A binder for this site on a DUF3575 domain-containing protein from a Bacteroidales bacterium faces a mixed chemical problem. The target's strands display aromatic and aliphatic side chains, while a neighbouring loop mixes hydrophobic, polar and acidic groups. The binder, a nanobody, has to cover the greasy surface without stranding polar atoms that lose their water.

Target sequence: MIKRVLTVFVFLSFTSLIASAQQAASNDDKPRRWFVGGNLGLMIGNVTLIDVSPFVGYMLSERFAVGLGATYKYYHIKNYHFDNYQNRYYHFRSHIYGGPVFARYYISRDFFAHSEYEFLRFRNEIYVDNPSDQRYDRQYVTENVHSMFVGGGYRQRFGSGNAFEIMLLWNLNETLNSPYNNPVIRMGFAIGL

Starting nanobody: EVQLQASGGGFVQPGGSLRLSCAASGYTFPFLAIGWFRQAPGKEREFVSAINFIMSGRTYYADSVKGRFTISRDNSKNTVYLQMNSLRAEDTATYYCAPLISYEQVKHTGEIAYWGQGTQVTVSS

This is the structural model for those sequences.
């Protein structure tokens, strides 16, 4: 129940941000080839995920766009590790950085095909047993994850040059360290400039 | 010291099934994944299957066991299982489970610092 309420609140906050950006852009009468947008995610509880993924894109033609983005995710698991030397819990934390490059083809005004390469670098905070000193030592382990998405999406346009987007994607590079399970549902927005 | 104990091995006829267990004694898992590995006599240890404990909970299998083996986790008992179906003679080996602090360790087993006792699986008619 609390997660569903927070999801609705984040979505409503999204719609307010889009309305404000549309007001700022309303006076441009030039053809819009540039667009900006983002994907946001938030889950709070025993597992916390924060996902902030802005992007910029450019219409190379009436139907074909390319773009790139930056991604930051914060992943936190409460009480992941118990230290039996001190009788306390430690949390797991991961800071995830990277971003995609993508290409889109708009099949119609509202439906599009999407392909994407995403690179993510994980910085994982873990605790490793040190029995000789009767403690756990904090270590940082980095992982690199490469994803290749294909799929499509739908956009619901509003105002001039703005849209909400939902995508259904399939990651072709399924590795043990991938943060994604197929299929991948992605929600976001785009604002024409 | 985290110790993972593999159990459930035995003797089985070709086409048979076994279920292996990997349990950590007395604490939560302080690692990114648990991997199953096996070593036949005269061969190096090889990767069998792994389950990711972070983010997606993904499972991963060596090509030689895909479709026959299933890895799973019981979160309430801190136990990982390897269900082995349609066993073949070439599956005969000592099976080990190991904690993974880096996903690179799937490819580089020499970087795994701690191996528990294995469990013998023998497939023969």
């Amino acid at each position: 129940m609390i997660k569903r309420v927070l999801t609705v609140f984040v979505f409503l906050s999204f719609t307010s941000l889009i309305a404000s950006a549309q007001q700022a852009a309303s006076n441009d009468d030039k053809p819009r080839r540039w667009f900006v947008g983002g994907n946001l995610g938030l889950m709070i509880g025993n597992v916390t995920l924060i996902d902030v993924s802005p992007f910029v894109g450019y219409m190379l033609s009436e139907r074909f766009a390319v773009g790139l983005g930056a991604t930051y995710k914060y992943y936190h698991i409460k009480n992941y590790h118990f230290d039996n030397y001190q009788n306390r819990y430690y949390h797991f934390r991961s800071h995830i950085y990277g971003g995609p490059v993508f290409a889109r083809y708009y099949i119609s005004r509202d439906f599009f095909a999407h392909s994407e390469y995403e690179f993510l670098r994980f910085r994982n905070e873990i605790y490793v047993d040190n029995p000789s000193d009767q403690r756990y030592d904090r270590q940082y382990v980095t992982e690199n994850v490469h994803s290749m998405f294909v799929g499509g999406g739908y956009r619901q346009r509003f105002g001039s040059g703005n849209a909400f987007e939902i995508m259904l994607l399939w990651n072709l590079n399924e590795t043990l360290n991938s943060p994604y399970n197929n299929p991948v549902i992605r929600m976001g927005f785009a604002i024409g400039l | 010291e985290v110790q993972l104990q593999a159990s459930g091995g035995g003797f089985v006829q070709p086409g048979g099934s076994l279920r292996l267990s990997c349990a950590a004694s007395g604490y939560t898992f302080p690692f990114l994944a648990i991997g199953w590995f096996r070593q036949a006599p005269g061969k190096e240890r090889e990767f069998v299957s792994a389950i990711n404990f972070i983010m997606s909970g993904r499972t991963y299998y060596a090509d030689s066991v895909k479709g026959r083996f299933t890895i799973s986790r019981d979160n309430s008992k801190n136990t990982v299982y390897l269900q082995m179906n349609s066993l073949r003679a070439e599956d005969t080996a000592t099976y080990y489970c190991a904690p993974l602090i880096s996903y690179e360790q799937v490819k580089h087993t020499g970087e795994i610092a701690y191996w528990g006792q294995g469990t013998q699986v023998t497939v023969s008619s």

Residues are numbered sequentially along each chain, not by an antibody scheme. All structures and outcomes here are computed, not measured. Each variant is compared with the parent, the best design so far, and every replacement is in the binder.

## Variant 1: CDR2 and CDR3

Problem: Binder M55 packs against target Y75, I96, F122 and P179. Binder R58 forms a salt bridge with target E174, and binder Y103 lies against target E143, L176 and N177. Which direction does predicted affinity move with M55->G/R58->K/Y103->F?

Solution: Sharply downward, with no credible pose. Glycine removes a side chain that fills a hydrophobic patch, a plausible cause, though the three replacements cannot be separated.

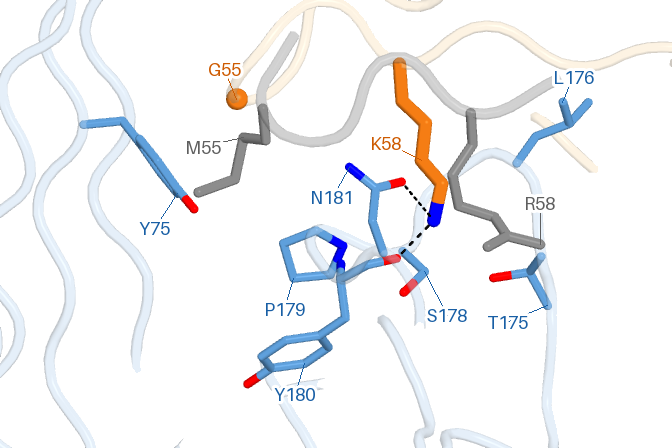
R58->K and M55->G near target Y75, S178 and P179, with old side chains gray, new ones orange and target residues blue. Only one of the repeated predictions is pictured each time, with dashes for its possible hydrogen bonds; the description keeps to bonds found in a majority of the models.

## Variant 2: position 32

Problem: In CDR1, binder L32 rests on target F92 and N124. True or false: with L32->I, the nanobody is predicted to bind less well than the parent.

Solution: False; it is modelled to bind about as well. I32 keeps F92 but loses N124, while binder I54 trades target Y75 for I77. The similar side chain seems to be absorbed by minor repacking. The parent stays.

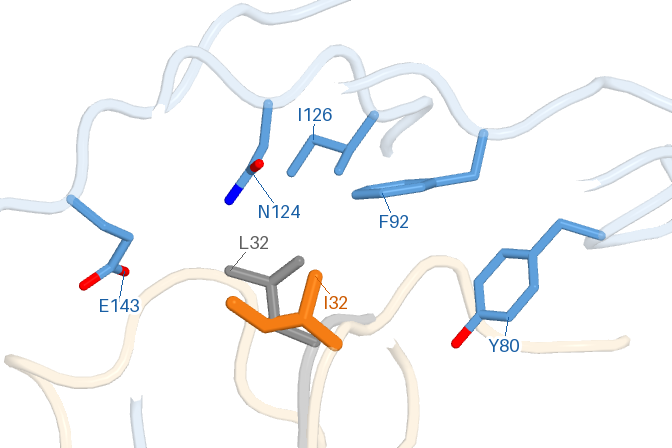
L32->I beside target F92 and N124.

## Variant 3: CDR1 and CDR2

Problem: Binder T28 hydrogen-bonds to the backbone of target Y80 and F82, the binder's F29 backbone bonds to Y80, and its A50 touches target L176. If the binder carried T28->Y/F29->L/A50->S, would predicted binding get stronger?

Solution: No, it would weaken greatly, leaving no reliable pose. Tyrosine may be too long to reproduce threonine's bonds, and serine puts a hydroxyl beside a leucine, but neither effect is isolated.

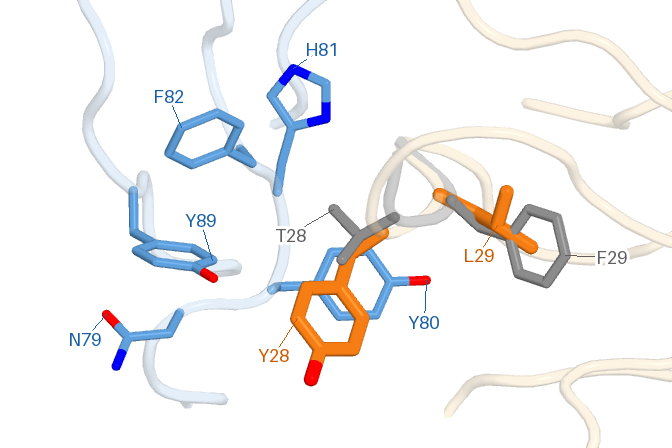
T28->Y and F29->L near target Y80, H81 and F82.

## Variant 4: position 101

Problem: In CDR3, binder I101 packs against target I126. Would you expect I101->F to loosen the modelled hold?

Solution: Yes, it loosens. F101 still meets I126, and binder T28 even gains target H81, so the contacts do not explain the loss. Perhaps a flat ring fits less comfortably here.

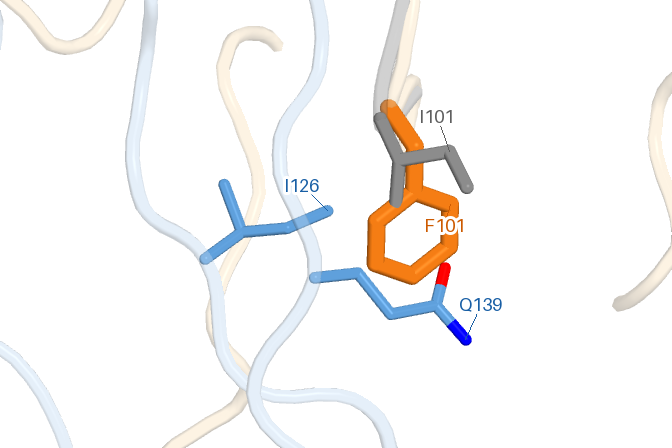
I101->F with target I126 and Q139.

## Variant 5: position 58

Problem: In CDR2, binder R58 lies along target E174 and S178, with a salt bridge to E174 and a hydrogen bond to the T175 backbone. Which direction does predicted binding move with R58->L?

Solution: Upward, and this becomes the parent. L58 gives up both polar interactions but keeps the packing, and binder P30 gains target Y80. An exposed salt bridge often barely repays the cost of desolvating and immobilizing arginine, so leucine may provide the useful contact more cheaply.

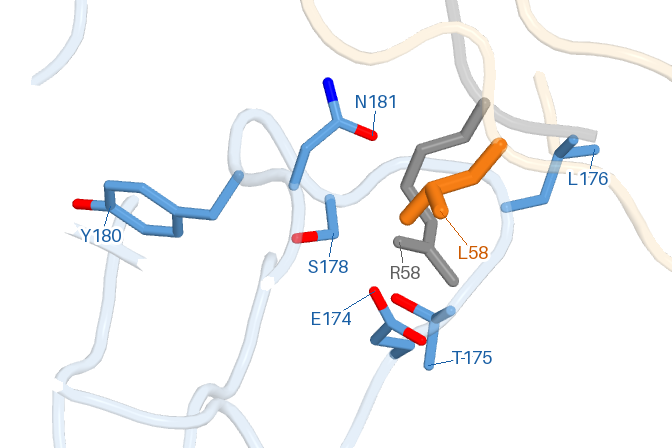
R58->L beside target E174, T175 and S178.

## Variant 6: position 56

Problem: Binder S56 hydrogen-bonds to the backbone of target S178, rests on P179 and reaches N181 through its own backbone. Does S56->D weaken or strengthen predicted binding?

Solution: It weakens it severely. D56 loses those contacts and only grazes target Y75. The binder's E1 gains a backbone bond to target D129, but its P30 leaves Y80 and its Y103 loses a backbone bond to E143. A charged carboxylate cannot donate a hydrogen bond as serine does, which probably unseats the loop.

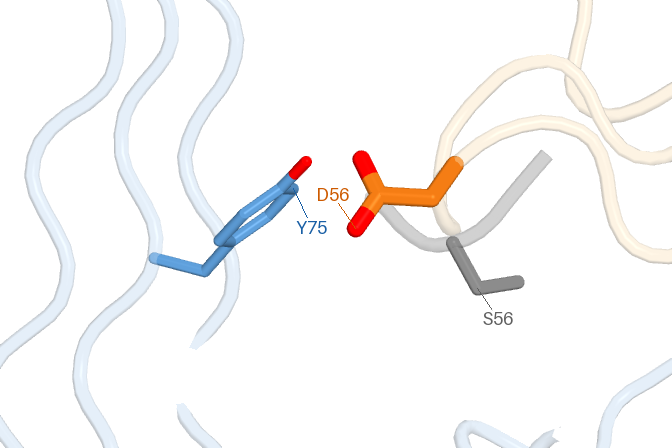
S56->D near target Y75, with the old binder laid onto the new pose.

## Variant 7: CDR1 and CDR3

Problem: Binder P30 packs against target Y80, H81 and Y127, while binder V106 and Y114 just brush target L176 and D129, respectively. Which direction does computed affinity move with P30->T/V106->D/Y114->N?

Solution: Steeply downward, and no convincing complex emerges. Losing proline's rigidity or placing a charge near L176 could each be responsible.

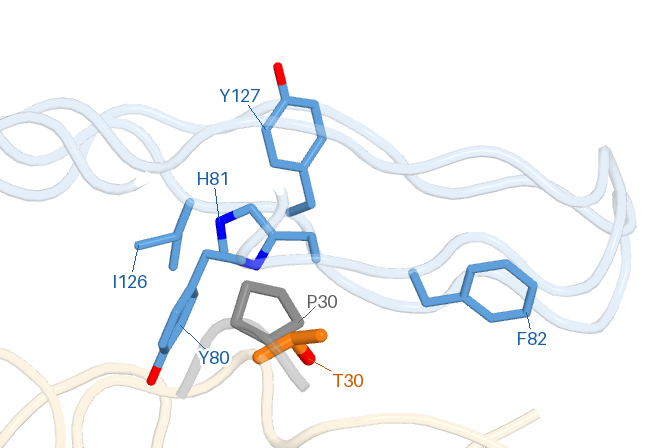
P30->T near target Y80, H81 and Y127.

## Variant 8: positions 31 and 103

Problem: The backbones of binder F31 and Y103 bond to target Y80 and E143, respectively, and Y103 also packs on E143, L176 and N177. True or false: F31->E/Y103->N leaves predicted binding weaker than the parent's.

Solution: True, far weaker, with no dependable pose. Any residue offers a backbone, but these rings may be what holds it in place. Either loss could be the cause.

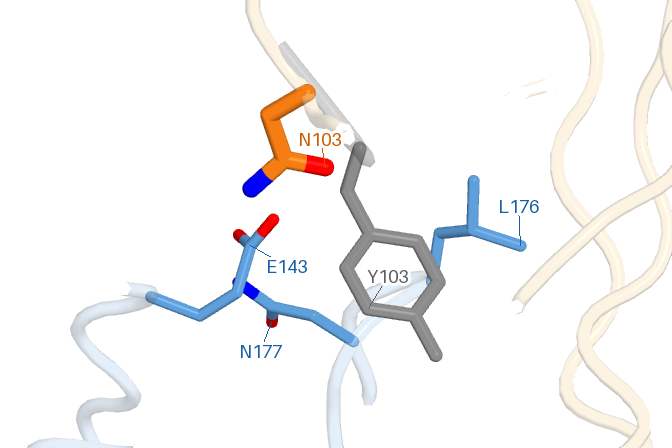
Y103->N near target E143, L176 and N177, with the variant laid onto the earlier design's pose.

## Variant 9: position 102

Problem: In the parent, binder S102 only skims target V141 and E143. If the binder carried S102->F, would its modelled binding get stronger?

Solution: No, it would weaken instead. F102 does pack against V141, but binder P30 loses target Y80. The bulky ring may shift the nanobody, buying one contact at the expense of the overall fit.

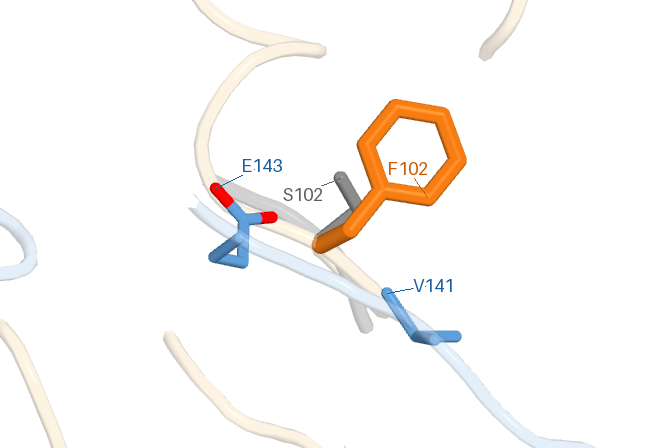
S102->F beside target V141 and E143.

## Variant 10: positions 57 and 103

Problem: Binder G57 has no lasting contact with the target, while binder Y103 sits against target E143, L176 and N177. Would you expect G57->D/Y103->F to loosen the predicted hold?

Solution: No, it tightens it, and both replacements enter the parent. D57 bonds to target N181 through both backbone and side chain, while binder S56 gives up its bond there. F103 keeps all of tyrosine's contacts, suggesting that the hydroxyl is dispensable and was not the main trouble in variant 1. The new bonds may explain the gain, but neither replacement is tested alone.

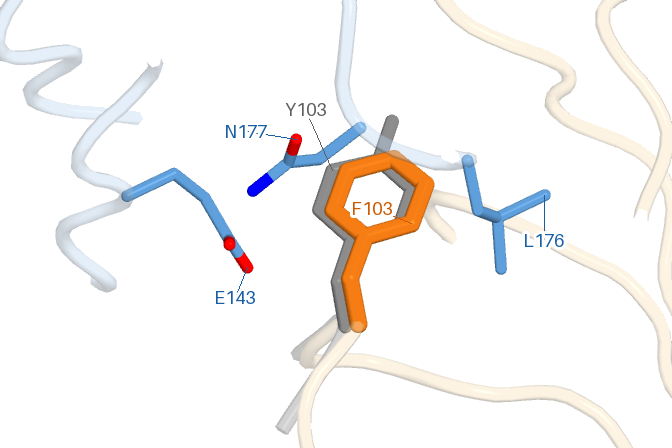
Y103->F against target E143, L176 and N177.

## Variant 11: position 29

Problem: Binder F29 now makes only glancing contact with target H81. Which direction does predicted binding move with F29->S?

Solution: Nowhere; it stays about flat. S29 is just as marginal against H81, so the ring apparently contributes little here. The parent keeps F29.

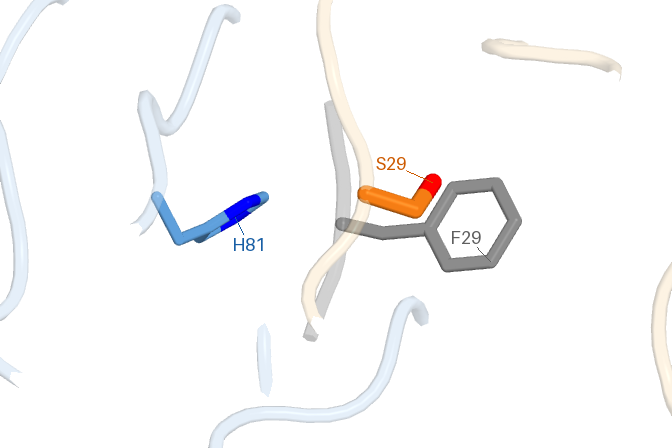
F29->S near target H81.

## Variant 12: CDR1 and CDR2

Problem: Binder T28 now only brushes target Y80, H81 and F82. Binder P30 packs on target H81 and I126, and binder L58 on target S178. Does T28->A/P30->R/L58->F weaken or strengthen computed binding?

Solution: It weakens it drastically, and the pose becomes uncertain. This is another loss involving the proline, although crowding by F58 or the shorter A28 could also contribute.

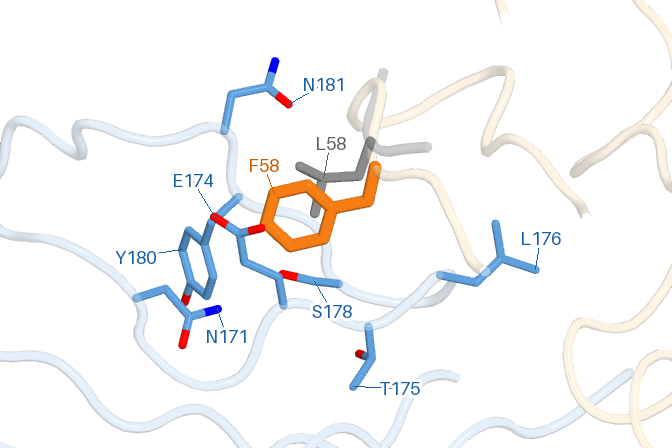
L58->F near target E174 and S178.

## Variant 13: positions 29, 31 and 52

Problem: Binder F29 grazes target H81, the binder's F31 backbone bonds to target Y80, and binder N52 hydrogen-bonds to the backbone of target L176. Which direction does predicted affinity move with F29->W/F31->Y/N52->D?

Solution: Far downward, without a trustworthy pose. Aspartate lacks asparagine's hydrogen-bond donor, making N52->D a suspect, but the larger aromatics cannot be cleared by this variant.

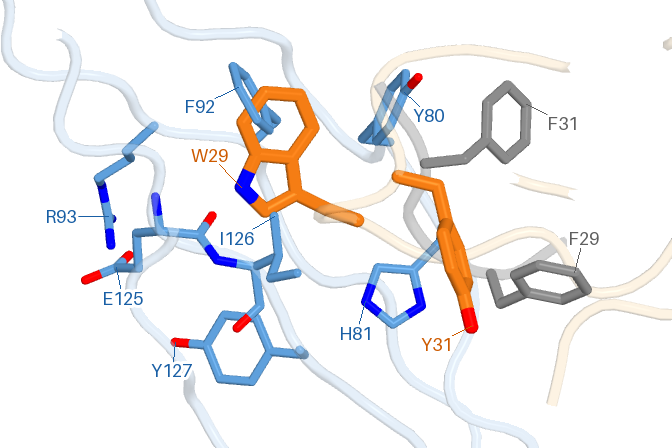
F29->W and F31->Y near target Y80 and H81, with the variant laid onto the earlier design's pose.

## Variant 14: positions 28, 51 and 106

Problem: Binder T28 lightly touches target Y80, H81 and F82, and binder I51 and V106 lightly touch target L176. True or false: with T28->V/I51->N/V106->I, predicted binding falls below the parent's.

Solution: True, by a wide margin, and no clear pose remains. Such faint contacts hardly explain it. Position 51 usually faces a nanobody's core, so asparagine might disturb the support for CDR2.

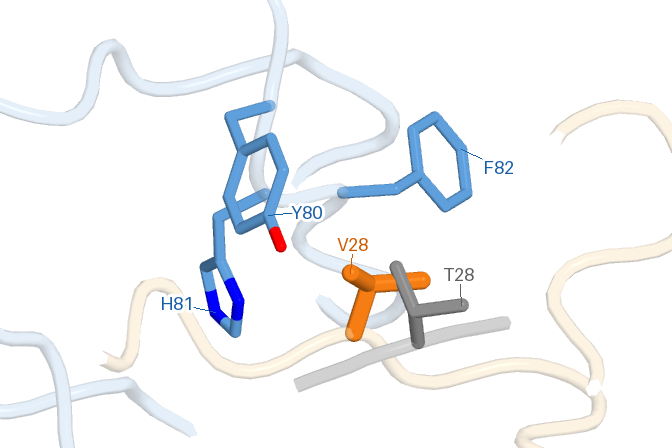
T28->V near target Y80, H81 and F82.

## Variant 15: positions 29, 31 and 53

Problem: Binder F29 skims target H81, binder F31 makes its backbone bond to target Y80, and binder F53 skims Y80. If the binder carried F29->S/F31->Y/F53->Y, would predicted binding get stronger?

Solution: Yes, and all three are kept. Y31 retains the Y80 bond, packs on target V128 and hydrogen-bonds to the D129 backbone. S29 now bonds to and packs on H81, while Y53 stays peripheral. Binder I101 gains V128, though P30 loses H81 and D57 loses its side-chain bond to N181. Since F29->S alone was neutral, the reach of Y31's hydroxyl is a reasonable but unproven explanation.

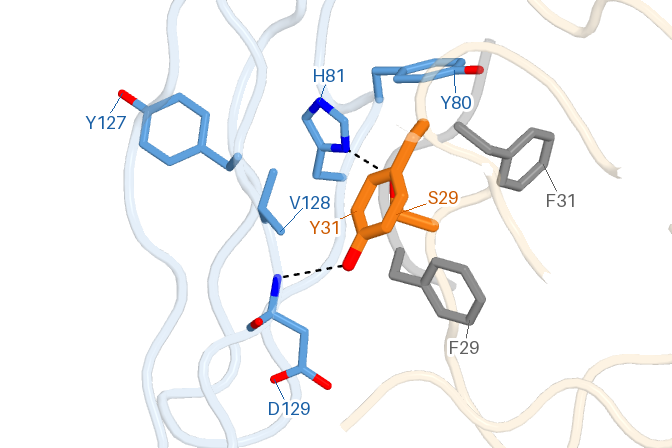
F31->Y and F29->S with target Y80, H81, V128 and D129.

## What the target wants

The best design carries F29->S/F31->Y/F53->Y/G57->D/R58->L/Y103->F. It has a confidently modelled interface and is predicted to bind far better than the start.

Final nanobody: EVQLQASGGGFVQPGGSLRLSCAASGYTSPYLAIGWFRQAPGKEREFVSAINYIMSDLTYYADSVKGRFTISRDNSKNTVYLQMNSLRAEDTATYYCAPLISFEQVKHTGEIAYWGQGTQVTVSS

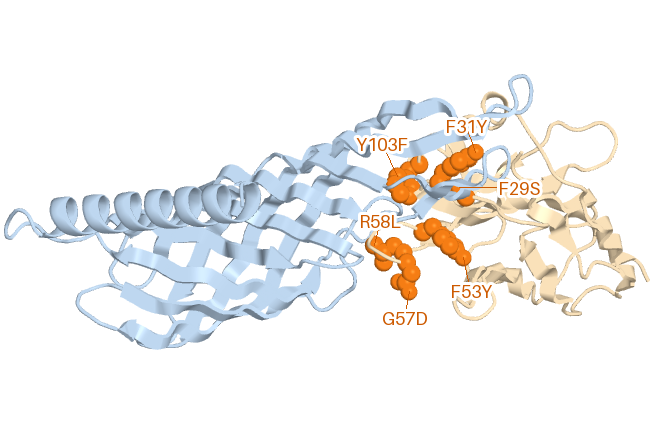
The whole final complex, with the target pale blue, the binder pale orange and side chains that differ from the start as orange spheres.

The predictions favor hydrophobic side chains at binder positions 32, 54 and 55, covering the strand surface around target Y75, I77, Y80, F92, I96 and F122. Against the target's E174 to N181 loop, they favor neutral hydrogen-bond donors at binder 52 and 56, leucine at 58 and an aromatic ring at 103. Aspartate is accommodated at 57, beside target N181. In CDR1, the favored combination is S29, P30 and Y31, spanning target Y80, H81, V128 and D129.

The clearest things to avoid are aspartate at binder 56 and phenylalanine at 101 or 102, each predicted to weaken binding on its own. Removing P30, M55 or the rings at 31 and 103 also looks risky, though that evidence comes only from combined replacements.